The binder covered a surface of dUTP diphosphatase from Thermoanaerobacterium made up of β-strands, their neighbouring loops and a short stretch of helix. It was an 80-residue minibinder, and a script edited it one variant at a time, always starting from the best design so far, called the reference. All structures were computed models, and all binding outcomes were predictions drawn from them rather than measurements.

Target sequence: MIKIKVLDEKCRPIRGTKDSAGIDLKAKISEPIKLKSMERCCIPVGIAVEIPIGYVGDVRPRSGLARDHGVVTTYGTIDSDYRGEIFVNLINLSQEIYEIKPYERVAQLVVVKLDDNEIEFVDELSETDRGIGGFGHTGKF

Starting binder sequence: SNMELLSAVDLDGYRYEFWLVSVPALGDDPDEREYFWVILVLDADGRLLFAAAIPADDDQPRGLAFLQEQGEEFLAEYNR

Here is the predicted structure of the unmutated complex.
């Protein structure tokens, strides 16, 4: 069971089916953002999630943005212990300015079960990674 | 330029293009750039159907395989 904390009611996702639908991620911005050719932006999506242990959240692009406007959302990973607001990165690969509108659907979140992969934890590496909280780990996905 | 084509392959009537893309980094340094691998999937008419990106790292073969898989999964749904 995936728990969603809605931080901005206009970002509340709508979920249709139990098995196949991604959770819509909407741009939590107060004014449109003009994303110029070959620019990147990082925007919040107004929700936080609790992903069950044994699962991971994949932030995935929406095909319509790429197909129709040349704007791609980068893939991101949400770990089961992350409780912060979700952010998404958008890159404009086209030659035209794309205007991201407030509350526009810009990505989707898909929860994926981790398999019974043979994973061994080693004290040296795993003991220091989370505790330090480094630059890209906590909120940058 | 900001985009460099690394490879391309035609599979089942679709073209997969694998690109290295650079953009200005977030933050205050105007000279700092970030790099992404990008896959583009185009139909026979050259129309873009799908694009995906991940941060570039030192394992290019793994990045290409992951992105190509995403394109193949998209086309499986697209052709259903």
């Amino acid at each position: 069971m995936i728990k969603i904390k809605v931080l901005d009611e206009k970002c509340r996702p709508i979920r249709g089916t139990k098995d196949s639908a991604g959770i819509d991620l909407k741009a939590k911005i107060s004014e449109p953002i003009k994303l110029k050719s070959m620019e990147r932006c990082c925007i919040p999506v107004g929700i936080a999630v609790e992903i069950p242990i044994g699962y991971v959240g994949d932030v995935r692009p929406r095909s319509g943005l790429a197909r129709d406007h040349g704007v791609v959302t980068t893939y991101g990973t949400i770990d089961s212990d992350y409780r912060g607001e979700i952010f998404v990165n958008l890159i404009n690969l086209s030659q035209e300015i794309y205007e991201i509108k407030p509350y526009e659907r810009v990505a989707q979140l898909v929860v994926v079960k981790l398999d019974d992969n043979e994973i061994e934890f080693v004290d040296e590496l795993s003991e220091t990674d989370r505790g330090i909280g480094g630059f890209g780990h906590t909120g940058k996905f | 330029s900001n985009m460099e084509l690394l490879s391309a392959v035609d599979l089942d009537g679709y073209r997969y293009e694998f690109w290295l893309v650079s953009v200005p980094a977030l933050g205050d340094d105007p000279d700092e750039r970030e790099y992404f691998w990008v896959i583009l999937v185009l139909d026979a008419d050259g129309r873009l159907l799908f694009a995906a990106a991940i941060p570039a790292d030192d394992d290019q073969p793994r990045g290409l395989a992951f992105l190509q898989e995403q394109g193949e999964e998209f086309l499986a749904e697209y052709n259903r």

At the start, the binder's fourth strand ran alongside the target, with a backbone hydrogen bond from binder Ala53 to target Tyr75. Binder Phe66 and Gln70 met the same tyrosine from a helix, while binder Val23, Leu26, Glu34 and Phe36 gathered around target Arg40.

## Variant 1: Asn2 and Leu26

The predicted effect of editing Asn2 to Tyr and Leu26 to Asp was negative. Tyr2 rested against target Met38, as the asparagine had. Loop residue Leu26 had lain against target Arg40, whereas Asp26 only grazed Arg40 and Cys42 and formed no salt bridge. Losing that nonpolar cover may have mattered, though the edits were not separated.

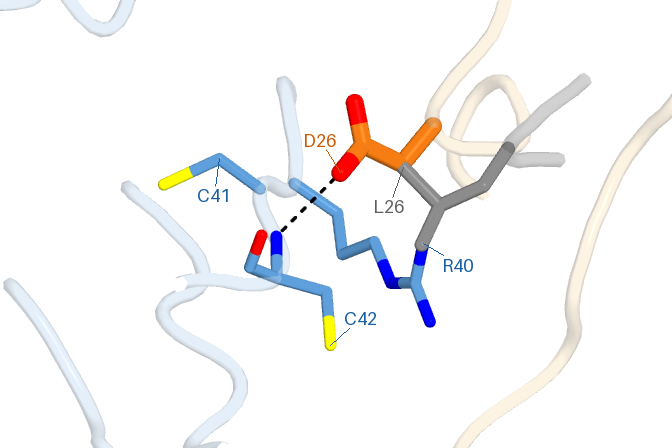
Leu26 to Asp near target Arg40, Cys41 and Cys42, with the old binder laid onto the new pose, the old side chain gray, the new one orange and target residues blue. In every panel, a dashed line is a polar contact in that particular model; the description keeps to bonds found in a majority of the models.

## Variant 2: Glu34 and Leu49

When Glu34 to Gln and Leu49 to Met went into the binder, predicted affinity fell. On the third strand, the salt bridge from Glu34 to target Arg40 became a hydrogen bond from the neutral amide. Met49, like the leucine, only brushed target Arg67. The lost charge pairing seemed the likelier cause.

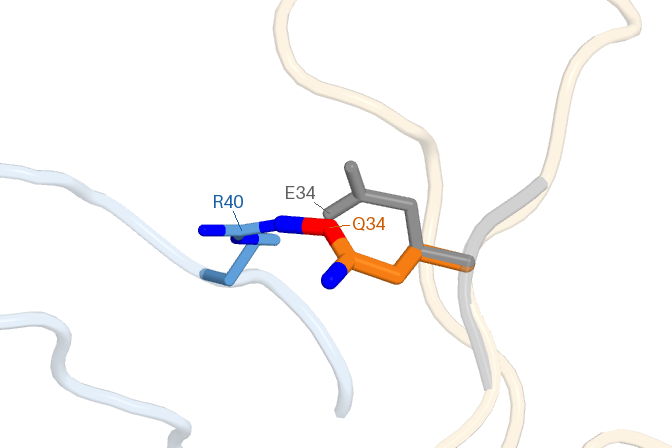
Glu34 to Gln beside target Arg40, with the old binder laid onto the new pose.

## Variant 3: Ala51

On this prediction, Ala51 to Phe would make binding much weaker. The alanine, on the fourth strand, had sat in light contact with target Pro61, Ala66 and Val72. With phenylalanine there, the binder could not be placed reliably on the target, suggesting that the ring had too little room.

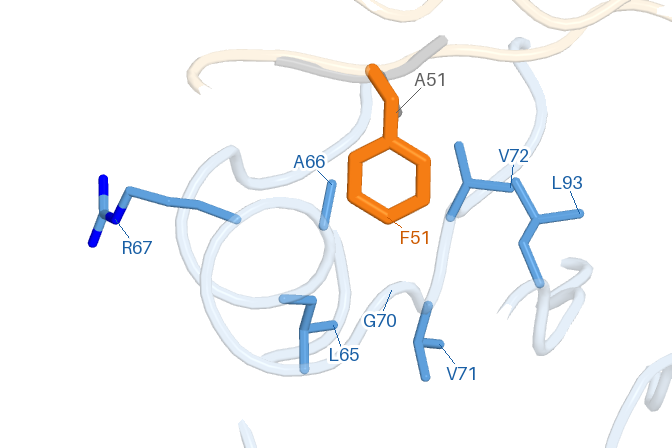
Ala51 to Phe, with the variant laid onto the earlier design's pose near target Ala66, Gly70, Val72 and Leu93.

## Variant 4: Leu40

With the binder's Leu40 edited to Arg, binding was expected to decrease relative to the reference. This third-strand leucine had just reached target Leu93, and the arginine found no lasting partner. Binder Ala53 also lost contact with target Val72, and binder Gln70 lost its hydrogen bond to target Tyr75. A long, charged side chain may have been ill suited to this nonpolar neighbourhood.

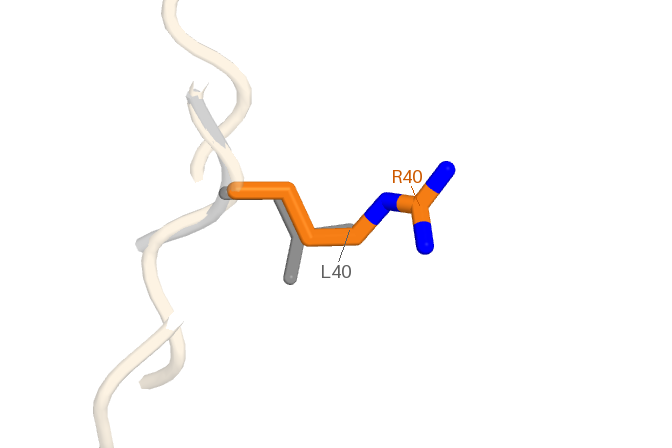
Binder Leu40 to Arg, with the old binder laid onto the new pose and no target residue close enough to draw.

## Variant 5: Phe36 and Phe50

Editing Phe36 to Tyr and Phe50 to Trp had a positive effect on predicted binding. On the third strand, Tyr36 kept the ring's contacts with target Arg40, Thr74 and Ile91 and added a hydrogen bond to Arg40. On the fourth, Phe50 had only skimmed target Tyr75, while Trp50 settled against target Ser63. Either edit could have helped, and both were carried into the new reference.

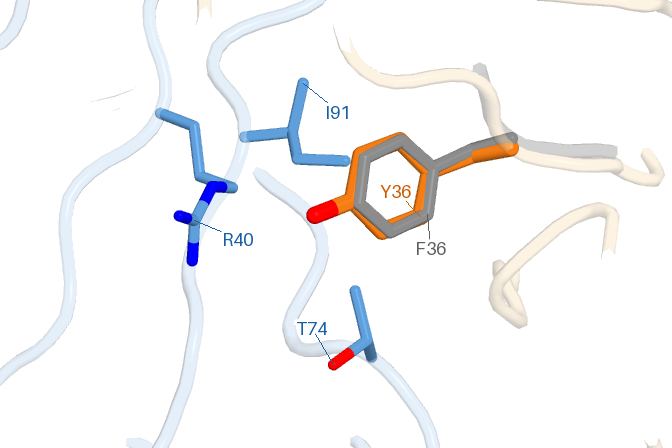
Phe36 to Tyr among target Arg40, Thr74 and Ile91.

## Variant 6: Leu26 and Leu49

When Leu26 to Tyr and Leu49 to Glu were introduced, predicted affinity roughly held. Tyr26 covered target Arg40 as leucine had, so an aromatic ring appeared acceptable there. Glu49 remained at the fringe of target Arg67 without forming a salt bridge. The reference was kept.

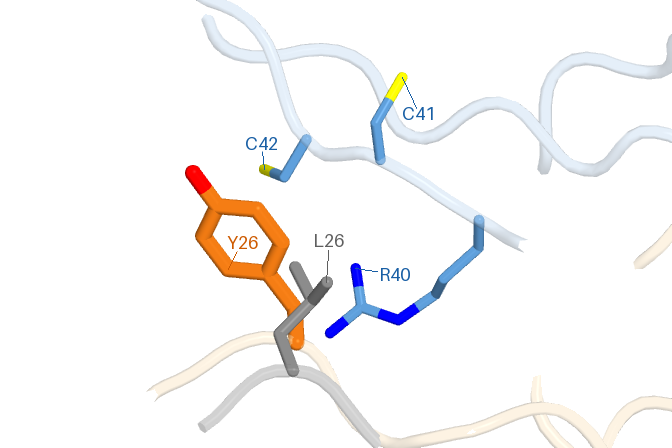
Leu26 to Tyr near target Arg40, Cys41 and Cys42.

## Variant 7: Leu26, Leu48, Ala51 and Ile54

In the model, Leu26 to Phe, Leu48 to Tyr, Ala51 to Val and Ile54 to Val together made binding much weaker. Phe26 had little contact with target Arg40, Tyr48 only brushed target Arg67, and Val54 stayed against target Tyr75. Val51 pressed on target Ala66, while the hydrogen bonds from binder Tyr36 to Arg40 and binder Gln70 to Tyr75 disappeared. Crowding at position 51 would fit variant 3, but no edit could be singled out.

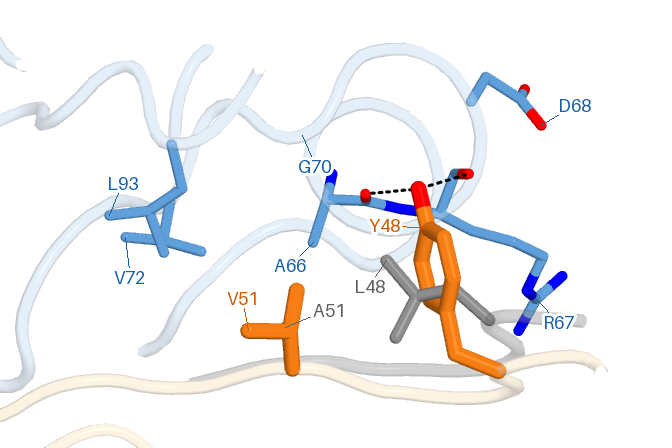
Ala51 to Val and Leu48 to Tyr near target Ala66, Arg67, Val72 and Leu93.

## Variant 8: Ala51

For the Ala51 to Leu variant, binding was expected to decrease relative to the reference. Leucine reached further than alanine, meeting target Ala66, Gly70 and Leu93. However, binder Val21 lost its contact with Leu93, and binder Gln70 lost its hydrogen bond to target Tyr75. Despite new contacts elsewhere, the added bulk seemed to shift the binder into a poorer fit.

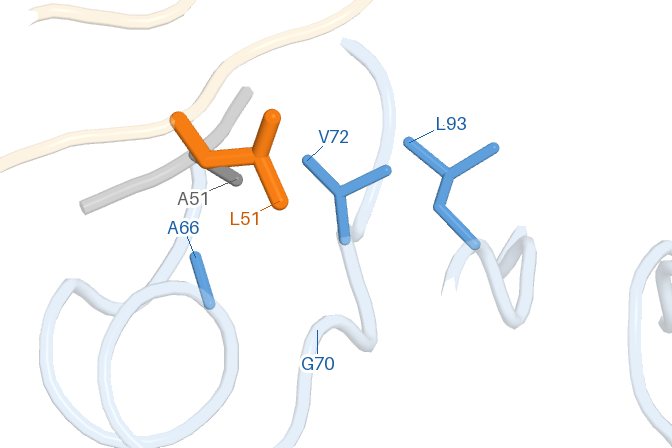
Ala51 to Leu among target Ala66, Gly70, Val72 and Leu93.

## Variant 9: Asn2

The computed effect of Asn2 to Trp on binding was negative. Near the binder's N-terminus, asparagine had rested against target Met38, which the much larger indole hardly reached. As with tyrosine in variant 1, an aromatic ring here brought no evident benefit.

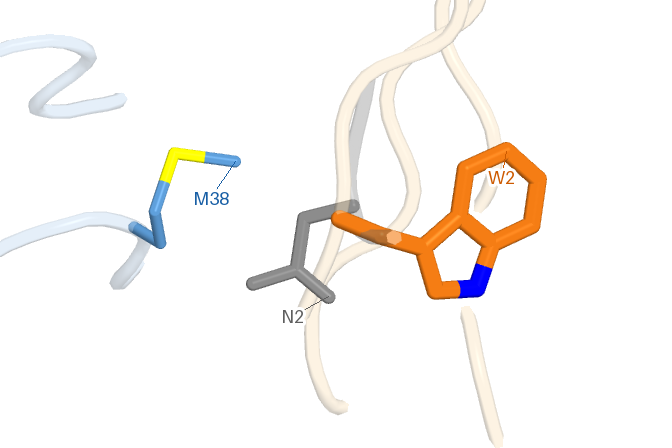
Asn2 to Trp near target Met38.

## Variant 10: Val9, Tyr16, Tyr36 and Asp57

With Val9 to Leu, Tyr16 to Phe, Tyr36 to Phe and Asp57 to Thr in the binder, predicted affinity stayed about the same. Positions 9, 16 and 57 had no persistent target contact before or after. Phe36 kept target Thr74 and Ile91 but lost both its hydrogen bond and its packing with Arg40. Binder Ala53 gained contact with target Val72 and Thr74, which may have compensated. The reference stood.

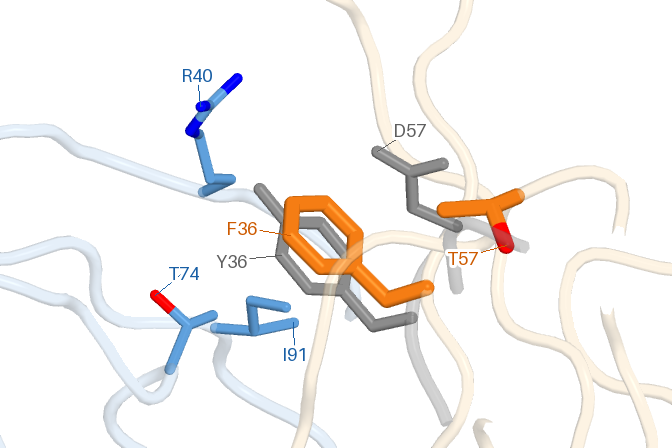
Tyr36 to Phe and Asp57 to Thr, shown with target Arg40, Thr74 and Ile91.

## Variant 11: Ser22 and Leu48

On this prediction, Ser22 to Phe and Leu48 to Glu would make binding much weaker. Second-strand position 22 remained marginal to target Met38, and loop position 48 to target Ala66 and Arg67. Glu48 made no salt bridge with the arginine, and binder Gln70 lost its hydrogen bond to target Tyr75. These modest changes did not explain so large a drop.

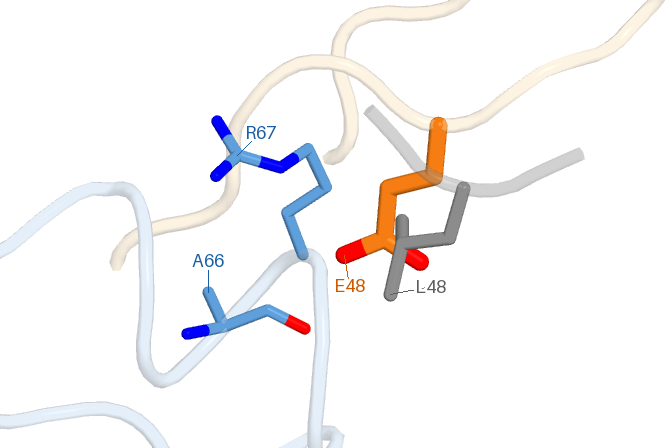
Leu48 to Glu near target Ala66 and Arg67.

## Variant 12: Tyr36 and Ala53

After Tyr36 to Phe and Ala53 to Gly, binding was expected to stay about level with the reference, which was retained. Phe36 gave up the hydrogen bond to target Arg40 but kept the ring contacts. Gly53 preserved the backbone pairing with target Tyr75 and extended it to Thr73. The changes may have offset each other, or the tyrosine hydroxyl may have contributed little.

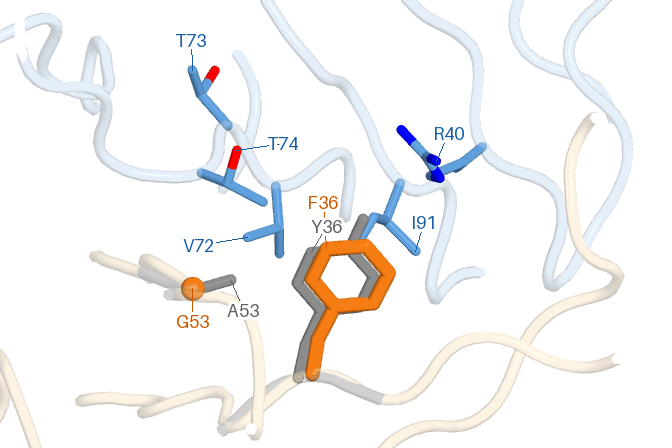
Tyr36 to Phe and Ala53 to Gly, with target Arg40, Val72, Thr73, Thr74 and Ile91.

## Variant 13: Ile39 and Asp57

The modelled effect of Ile39 to Val and Asp57 to Thr was positive. Neither third-strand position 39 nor loop position 57 held a target contact before or after. Elsewhere, binder Tyr36 gained a hydrogen bond to target Asn89 and binder Ala53 met target Val72, while binder Ile54 left target Tyr75. Any benefit was presumably indirect, and the contacts did not settle its cause. Both edits were carried forward.

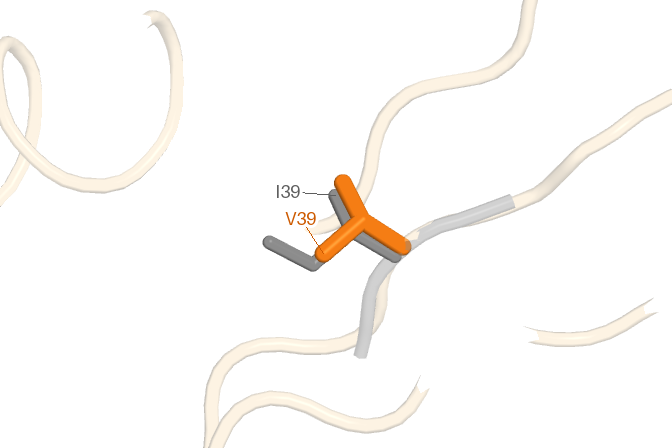
Ile39 to Val, with no target residue close enough to draw.

## Variant 14: Ala51

When Ala51 to Gly was put into the binder, predicted affinity rose. Glycine, like alanine, only lightly touched target Pro61, Ala66 and Val72, but its neighbours gained contacts. Binder Leu48 met target Ala66, binder Ala52 met target Pro61, and binder Ala53 added a backbone hydrogen bond to target Thr73. Although some contacts elsewhere lapsed, removing the methyl group probably let the strand lie closer, consistent with the poorer results for Phe, Val and Leu. This variant became the reference.

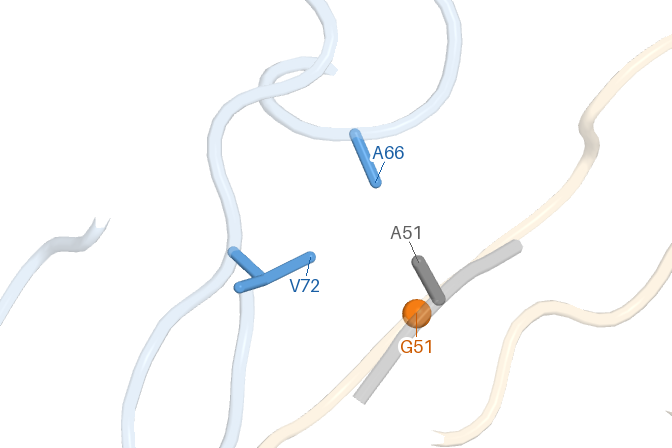
Ala51 to Gly beside target Ala66 and Val72.

## Variant 15: Met3, Leu26, Glu34 and Leu40

Met3 to Leu, Leu26 to Val, Glu34 to Ser and Leu40 to Met were together predicted to make binding much weaker. Leu3 kept the contact with target Met38, and Met40 lay more firmly against target Leu93. The shorter Val26 scarcely reached target Arg40, however, and Ser34 lost the salt bridge without finding another partner. Uncovering Arg40 was a plausible cause, echoing variants 1 and 2, though none of these edits was isolated.

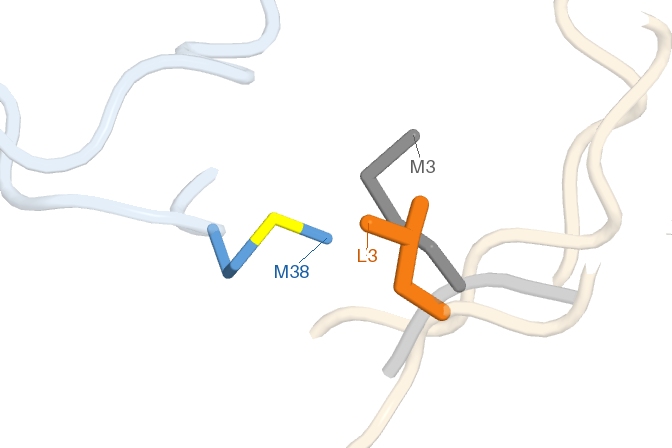
Met3 to Leu beside target Met38.

## Variant 16: Gly27, Trp37, Ala53 and Pro61

With the binder's Gly27 edited to Thr, Trp37 to Phe, Ala53 to Ser and Pro61 to Ala, binding was expected to increase relative to the reference. Positions 27, 37 and 61 had no steady contact with the target in either form. Ser53 kept the backbone pairing with target Thr73 and Tyr75, and its hydroxyl added hydrogen bonds to the Thr73 backbone and to Thr74. A small polar side chain seemed to suit these threonines, but the gain belonged to the edits as a group, and all were kept.

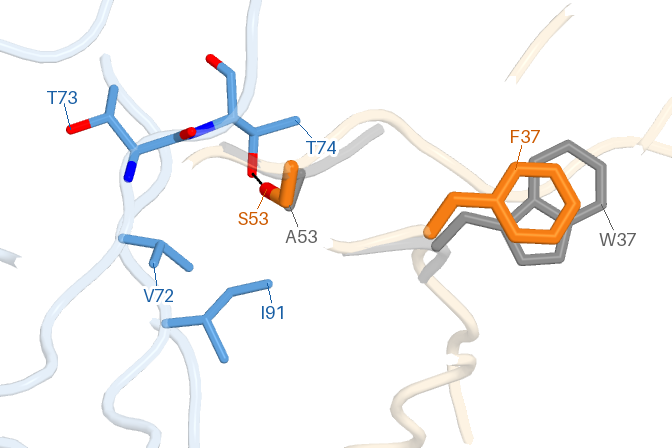
Ala53 to Ser and Trp37 to Phe, with target Val72, Thr73, Thr74 and Ile91.

## The final design

Variant 16 was the best design overall, with a confidently modelled interface and far better predicted binding than the start. It carried Thr27, Tyr36, Phe37, Val39, Trp50, Gly51, Ser53, Thr57 and Ala61.

Final binder sequence: SNMELLSAVDLDGYRYEFWLVSVPALTDDPDEREYYFVVLVLDADGRLLWGASIPATDDQARGLAFLQEQGEEFLAEYNR

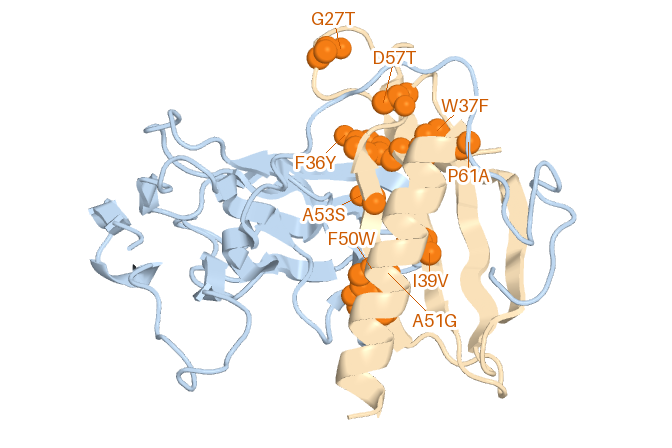
The whole final complex, with the target pale blue, the binder pale orange and side chains that differ from the start shown as orange spheres.

## What the target wanted

The predictions favored a fourth strand lying close to the target and pairing its backbone with target Thr73 and Tyr75. Glycine suited binder position 51, and small residues fitted position 53, where serine offered extra hydrogen bonds. Binder Ala52, Ile54, Phe66 and Gln70 surrounded target Tyr75.

Around target Arg40, they favored an acid at binder position 34, nonpolar cover from Val23 and from Leu or Tyr at 26, and an aromatic ring at 36 that also reached target Thr74 and Ile91. Tyrosine there could hydrogen bond to target Arg40 and Asn89, though variants with phenylalanine held level. At the edges, binder Asn2 and Met3 met target Met38, binder Val21 met target Leu93, and binder Leu48 met target Ala66.

The predictions argued most clearly against bulk at binder position 51, and also against Trp at 2 and Arg at 40. With less certainty, since those edits came in groups, they disfavored removing the charge at 34, shortening the side chain at 26 or replacing Leu48.